Designing a nanobody against Replication factor A protein 3

The target, Replication factor A protein 3 from Komagataella: MNAIRVDASVLGRFTTSPIKLIGKVVHHDSRTAQVESNGKVTVNLASERDEDLQNGYFYEFVGKVKDDGSVQEFSRTSMGNALDERALKVLVQQVHAHSELFY

The starting nanobody: QVQLVEYGGGSVQAGGYLRLSCVASGSTSNIYLTGWYRQAPGKERELVASILSSGSTSYADSVKGRFTISRDNAKNTVYLQMNSLKPEDTAVYYCAALWFGSGFRLYWGQGTQVTVSS

Computed backbone of the complex, before any changes:
Amino acid sequence: MNAIRVDASVLGRFTTSPIKLIGKVVHHDSRTAQVESNGKVTVNLASERDEDLQNGYFYEFVGKVKDDGSVQEFSRTSMGNALDERALKVLVQQVHAHSELFY
Amino acid sequence: QVQLVEYGGGSVQAGGYLRLSCVASGSTSNIYLTGWYRQAPGKERELVASILSSGSTSYADSVKGRFTISRDNAKNTVYLQMNSLKPEDTAVYYCAALWFGSGFRLYWGQGTQVTVSS
């Protein structure tokens, strides 16, 4: 099992493993992004530059949860601007409901 | 587009049984997961059971051993067999489908009422 799919509501359960987080960037600067993913998450960007981030766009962040509850990014992949946020919430719920398949 | 319609709700006495059906139409080949949720008055909608396209199933603790989810792919129908019903199972039951195509989407049925009398 590699990275565990999470959102803001379950981040704190997975502080010792890599996580993957899909969410919408609502604000960003060179060091952090504020991401909506069934709640708000601060993502600490892997580089000091945020040149490929766009507000309103979804990204999958792979990273690790820090002690302060933010995510330290290892990498990210653009997911476009048209993902269904309610479906994302259900996806995360179902990953954890079927944990034998997804952990 | 996917449409979901629930059937089989009704009123029964405690200890009774009901079988719910969720019939899907439209672009059903892209459905990854179908789930049953329920919402009692004054409560949040909660997951009851779900079945993945792989056949893997999951159940809420409150229904394990009493409810069984199953699927008939030829009829595009997911069933919830509800046995040993209790008054606390009273709720509107909703079918939901997680659809994966060029993106992913969540579809809900309109719900069917289940009422269990003591």

The site is a mostly helical stretch of the target, from Asp84 to Phe102. Nanobody residues are numbered sequentially, not by an antibody scheme, and every mutation is in the nanobody. All structures and binding effects here are computed, not measured. Each step is compared with the working design, the best so far, which begins as the starting nanobody and has no reliable modelled position on the target.

Q: What does Ser58Gly do in CDR2?

A: The design ranks lower, and the mutation is dropped. Glycine removes a hydroxyl and frees the backbone, but neither version is placed reliably, so contacts cannot explain the result.

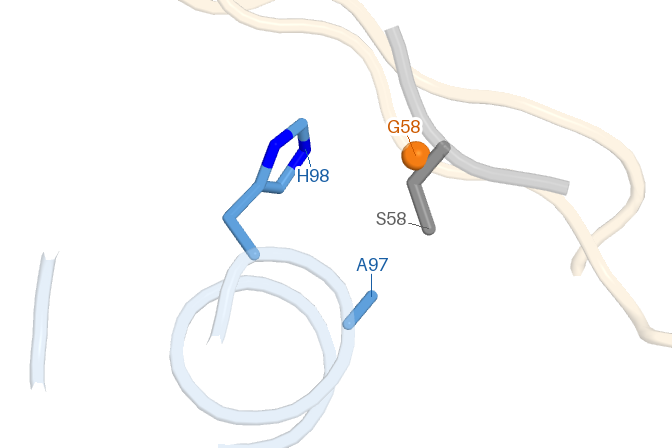
Ser58Gly near target Ala97 and His98, with the old side chain gray, the new one orange and target residues blue. Only one of the repeated predictions is pictured each time, with dashes for its possible hydrogen bonds; the discussion ignores those that don't recur across predictions.

Q: What follows from Arg105Lys in CDR3?

A: Predicted affinity is about the same, and Arg105 stays. The swap preserves a positive charge, and the binding position remains uncertain.

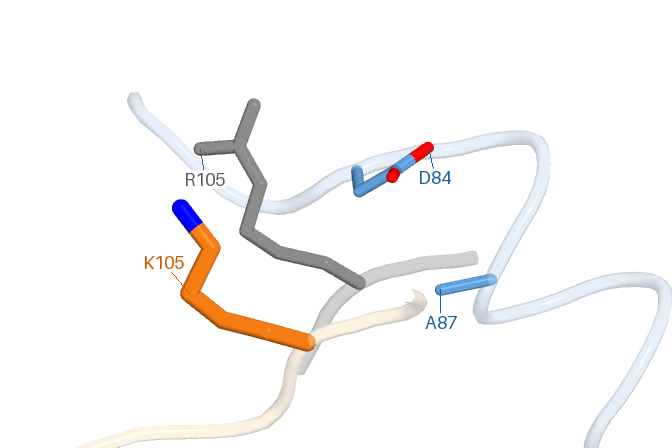
Arg105Lys near target Asp84 and Ala87.

Q: How does Ser56Thr + Leu106Ala fare?

A: The pair ranks lower and is discarded. It adds a methyl group in CDR2 and trims a hydrophobic side chain in CDR3. With no dependable interface before or after, neither mutation can be singled out.

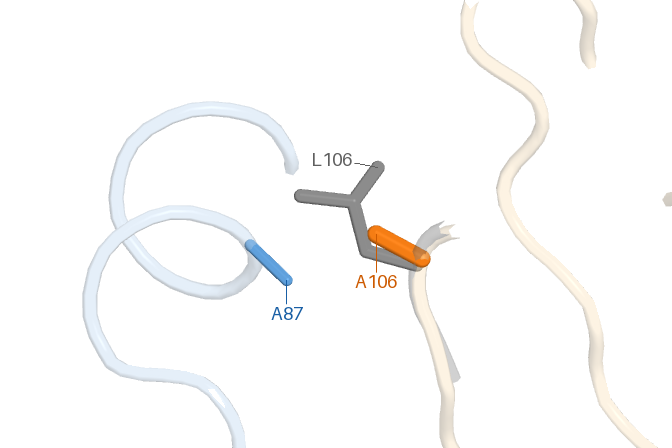
Leu106Ala near target Ala87, with the old binder laid onto the new pose.

Q: What about Leu98Trp in CDR3?

A: Predicted affinity is lower, so Leu98 remains. Tryptophan is much bulkier, but both models are too uncertain to show whether crowding is the cause.

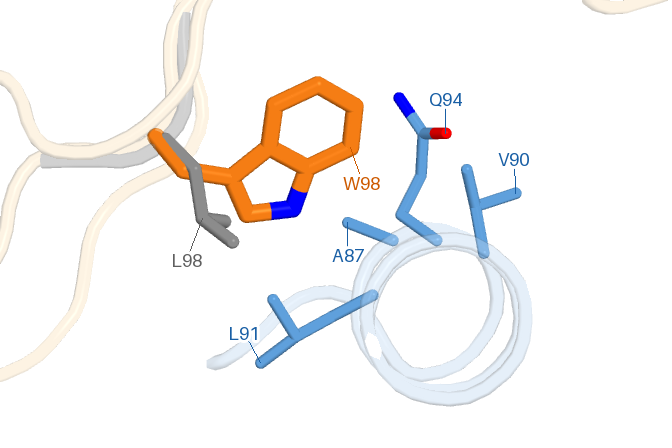
Leu98Trp near target Ala87, Val90, Leu91 and Gln94, with the old binder laid onto the new pose.

Q: What happens with Thr57Ile + Phe104Met?

A: The pair ranks higher and becomes the working design. The nanobody now takes a well-defined position. Met104 in CDR3 nestles against target Ala87, Leu88 and Leu91, while Ile57 in CDR2 only grazes target His98. A flexible, nonpolar methionine plausibly suits that hydrophobic helix face, though the gain belongs to the two mutations together.

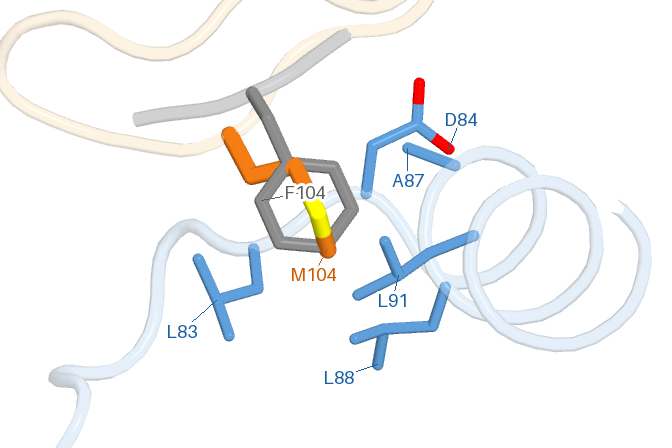
Phe104Met near target Ala87, Leu88 and Leu91.

Q: How does Leu52Ile in CDR2 compare?

A: It is predicted to destabilize the complex and is not kept. Leucine lies against target His98 and Phe102, whereas isoleucine keeps His98 but trades Phe102 for Leu101. The two are equal in size, so branching nearer the backbone may cost a useful contact with the phenyl ring.

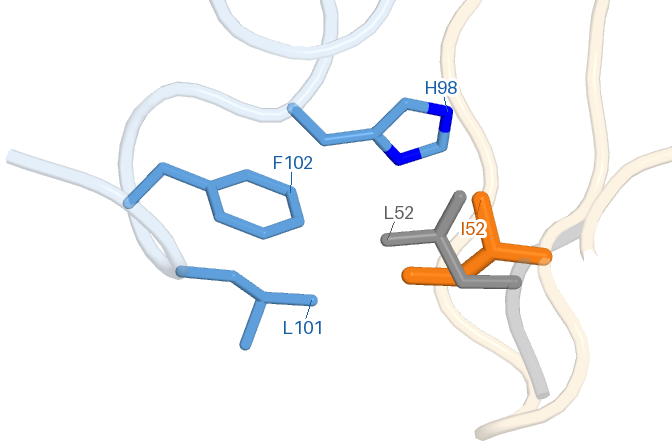
Leu52Ile near target His98, Leu101 and Phe102.

Q: What does Ser56Thr do alone?

A: Predicted affinity is far lower, and serine stays. Ser56 hydrogen-bonds to target His98 and rests against target Leu101, but with threonine the nanobody loses its defined placement. The hydroxyl is still there, which suggests that the extra methyl is hard to accommodate.

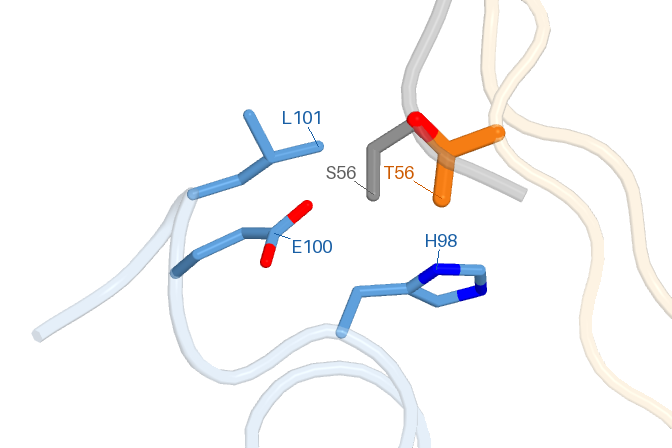
Ser56Thr near target His98, Glu100 and Leu101.

Q: What comes of Leu52His + Met104Phe?

A: The design ranks lower, and both mutations are dropped. Leu52 contacts target His98 and Phe102, and Met104 covers target Ala87, Leu88 and Leu91. With rigid rings in their places, no reliable complex emerges. Either the polarity of histidine or the shape of phenylalanine could be responsible.

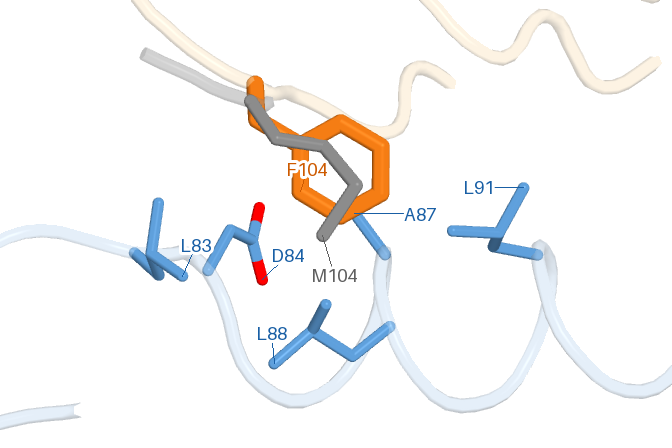
Met104Phe near target Ala87, Leu88 and Leu91.

Q: What is the effect of Ser58Arg?

A: It is predicted to destabilize the complex severely, so Ser58 is retained. This serine hydrogen-bonds to the backbone of target Ala97 and lies against both Ala97 and His98. With arginine the placement becomes uncertain. Since glycine also ranked lower, in the starting design, the position seems to favor a small side chain with a hydroxyl.

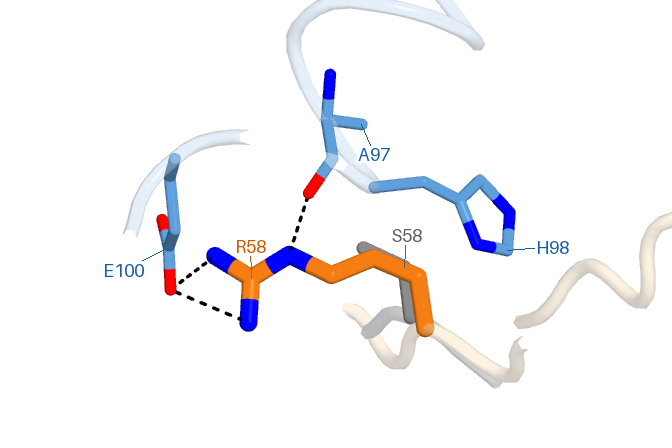
Ser58Arg near target Ala97, His98 and Glu100.

Q: How does Leu98Phe fare?

A: It ranks far lower and is set aside. Leu98 fits against target Ala87 and Leu91, while the phenylalanine version has no trustworthy interface. Taken with the tryptophan result, this suggests that the spot suits an aliphatic side chain better than a large, flat ring.

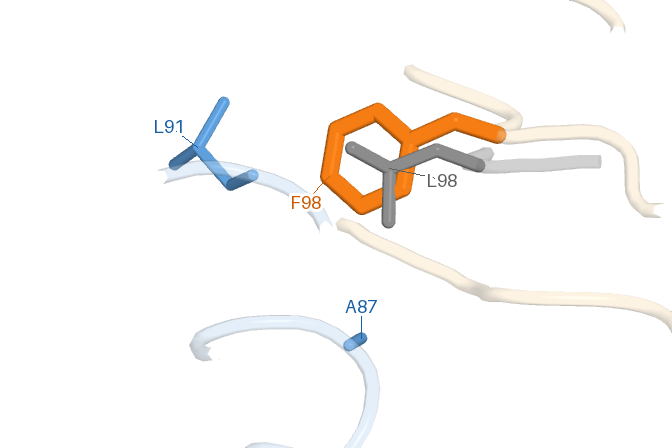
Leu98Phe near target Ala87 and Leu91.

Q: What happens with Ser56Leu + Ile57Phe?

A: Predicted affinity is much lower, and the working design stands. Leucine cannot make the hydrogen bond from Ser56 to target His98, and phenylalanine adds bulk where Ile57 just brushes that residue. The modelled complex becomes unreliable. This fits the idea that position 56 has little room, although Phe57 may contribute.

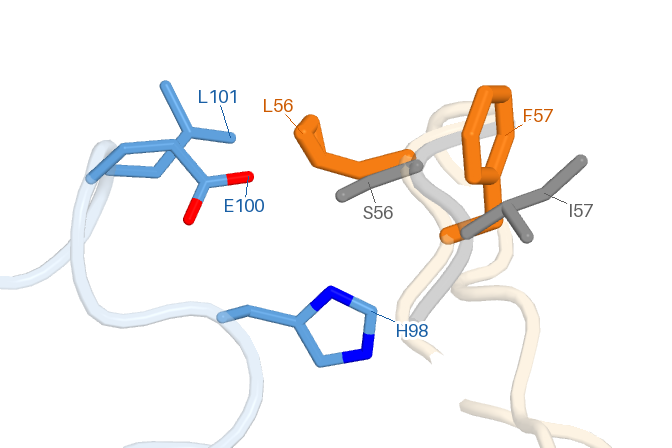
Ser56Leu + Ile57Phe near target His98, Glu100 and Leu101.

Q: What about Tyr32His + Ser50His?

A: The pair ranks far lower and is discarded. Tyr32 in CDR1 makes only glancing contact with target Phe102, while Ser50 in CDR2 hydrogen-bonds to target Gln94 and His98. The double mutant cannot be placed reliably. A ring at position 50 might disrupt those bonds, but its effect is not isolated here.

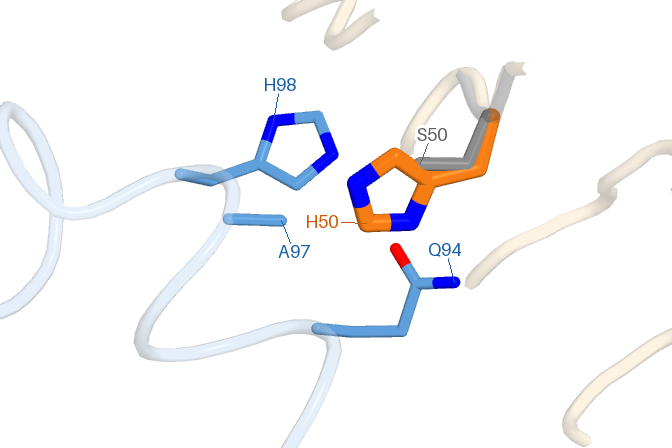
Ser50His near target Gln94, Ala97 and His98, with the variant laid onto the earlier design's pose.

Q: What does Tyr32Phe do?

A: Predicted affinity is higher, and Phe32 joins the working design. The faint touch on target Phe102 becomes a firm contact. Removing the hydroxyl probably lets the ring settle against this nonpolar neighbor without burying a polar group.

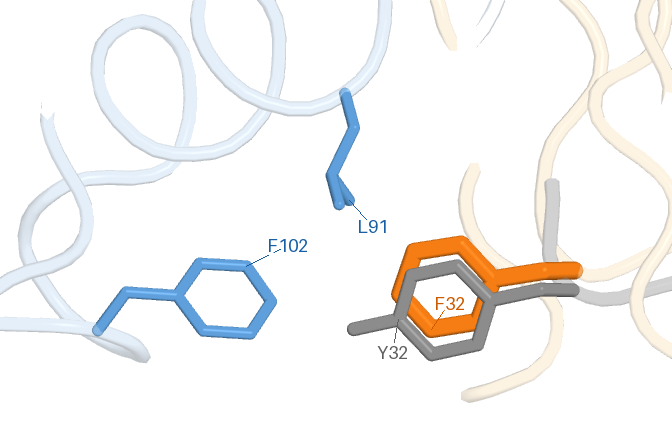
Tyr32Phe near target Leu91 and Phe102.

Q: How does Phe100Ile in CDR3 compare?

A: It ranks about the same, and Phe100 stays. Phenylalanine leans on target Leu91, whereas isoleucine has no consistent contact with the target. That contact appears dispensable, perhaps because the nanobody's Leu98 and Met104 also cover Leu91.

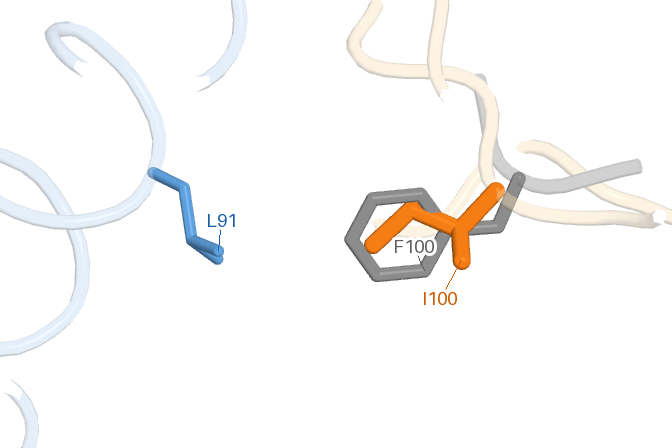
Phe100Ile near target Leu91.

Q: What follows from Ser102Gly in CDR3?

A: Predicted affinity is essentially unchanged, so serine is kept. Neither residue makes lasting contact with the target, which probably explains why this hydroxyl matters so little.

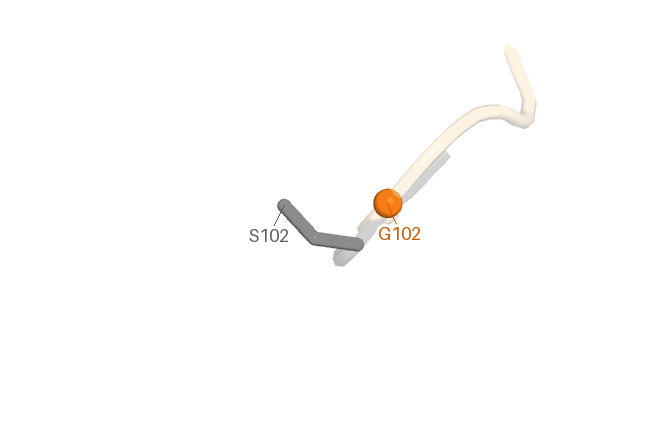
Ser102Gly, with no target residue close enough to be drawn.

Q: What is the effect of Ser50Asn?

A: It is predicted to destabilize the complex greatly and is dropped. Ser50 bonds to target Gln94 and His98, and with asparagine the nanobody has no dependable placement. An amide can form hydrogen bonds too, so serine's small size and short reach seem essential, in keeping with the histidine variant.

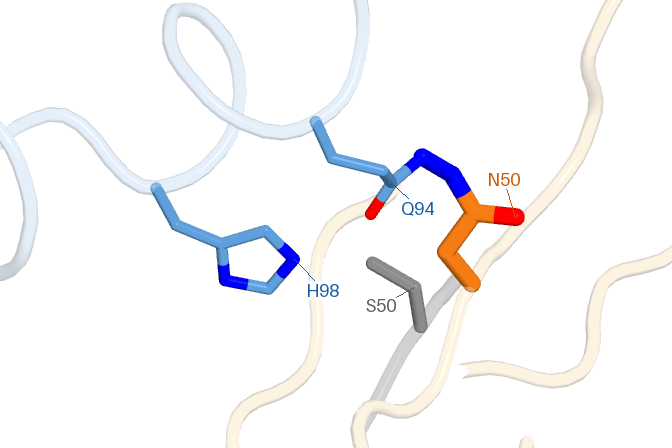
Ser50Asn near target Gln94 and His98.

Q: How does Leu33His in CDR1 fare?

A: It ranks higher and enters the working design. Leucine only lies against target Gln94, while histidine keeps that contact and adds a hydrogen bond, likely a better match for the polar amide. Elsewhere, the nanobody's Ser56 gains close contact with target His98 and its Leu98 reaches target Val90, while framework Tyr37 loses a hydrogen bond to target Gln93.

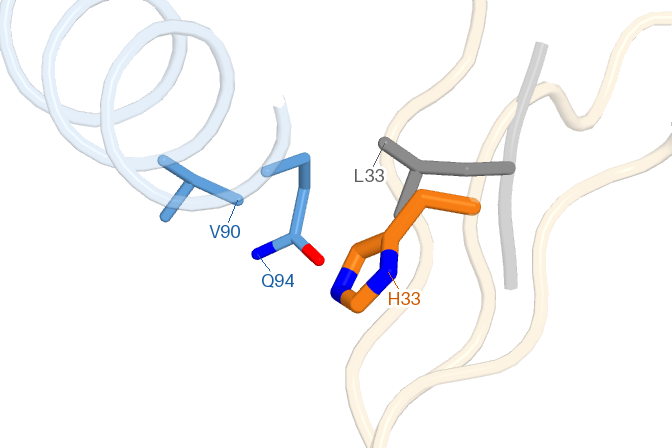
Leu33His near target Val90 and Gln94.

The best design overall carries Tyr32Phe + Leu33His + Thr57Ile + Phe104Met. It ranks far higher than the start, and its interface is predicted with confidence.

Its sequence: QVQLVEYGGGSVQAGGYLRLSCVASGSTSNIFHTGWYRQAPGKERELVASILSSGSISYADSVKGRFTISRDNAKNTVYLQMNSLKPEDTAVYYCAALWFGSGMRLYWGQGTQVTVSS

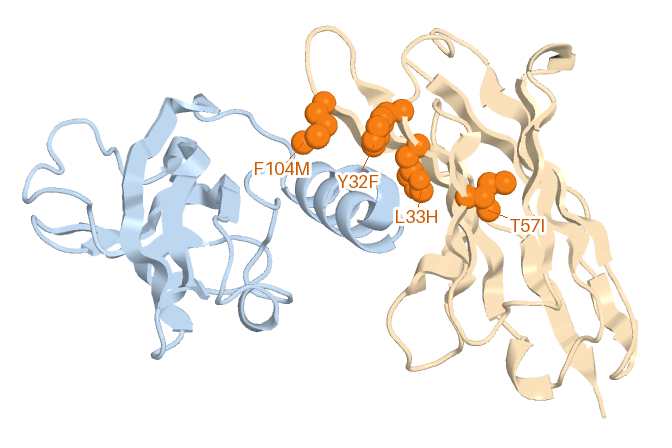
The whole final complex, with the target pale blue, the binder pale orange and side chains that differ from the start as orange spheres.

The predictions favor a binder that matches the changing chemistry along this site. At the hydrophobic patch formed by target Ala87, Leu88, Val90 and Leu91, they favor nonpolar, non-aromatic side chains: the nanobody's Leu98, Met104 and Leu106. Aromatic rings at binder position 98 are best avoided, and the evidence for Met104 comes only from paired mutations.

Around target Gln94, Ala97 and His98, the predictions favor well-placed hydrogen bonds. The nanobody's His33 and Tyr37 bond to Gln94, with its Leu47 resting against neighboring Gln93. Its Ser50 bonds to Gln94 and His98, Ser56 to His98, and Ser58 to the Ala97 backbone. These serines should stay small and keep their hydroxyls, as every design that replaced one ranks lower.

At target Phe102, the predictions favor nonpolar partners of the right shape: phenylalanine over tyrosine at binder position 32, and leucine over isoleucine at 52. Binder positions 100, 102 and 105 appear tolerant of the swaps tried, though 105 was tested only before an interface took shape.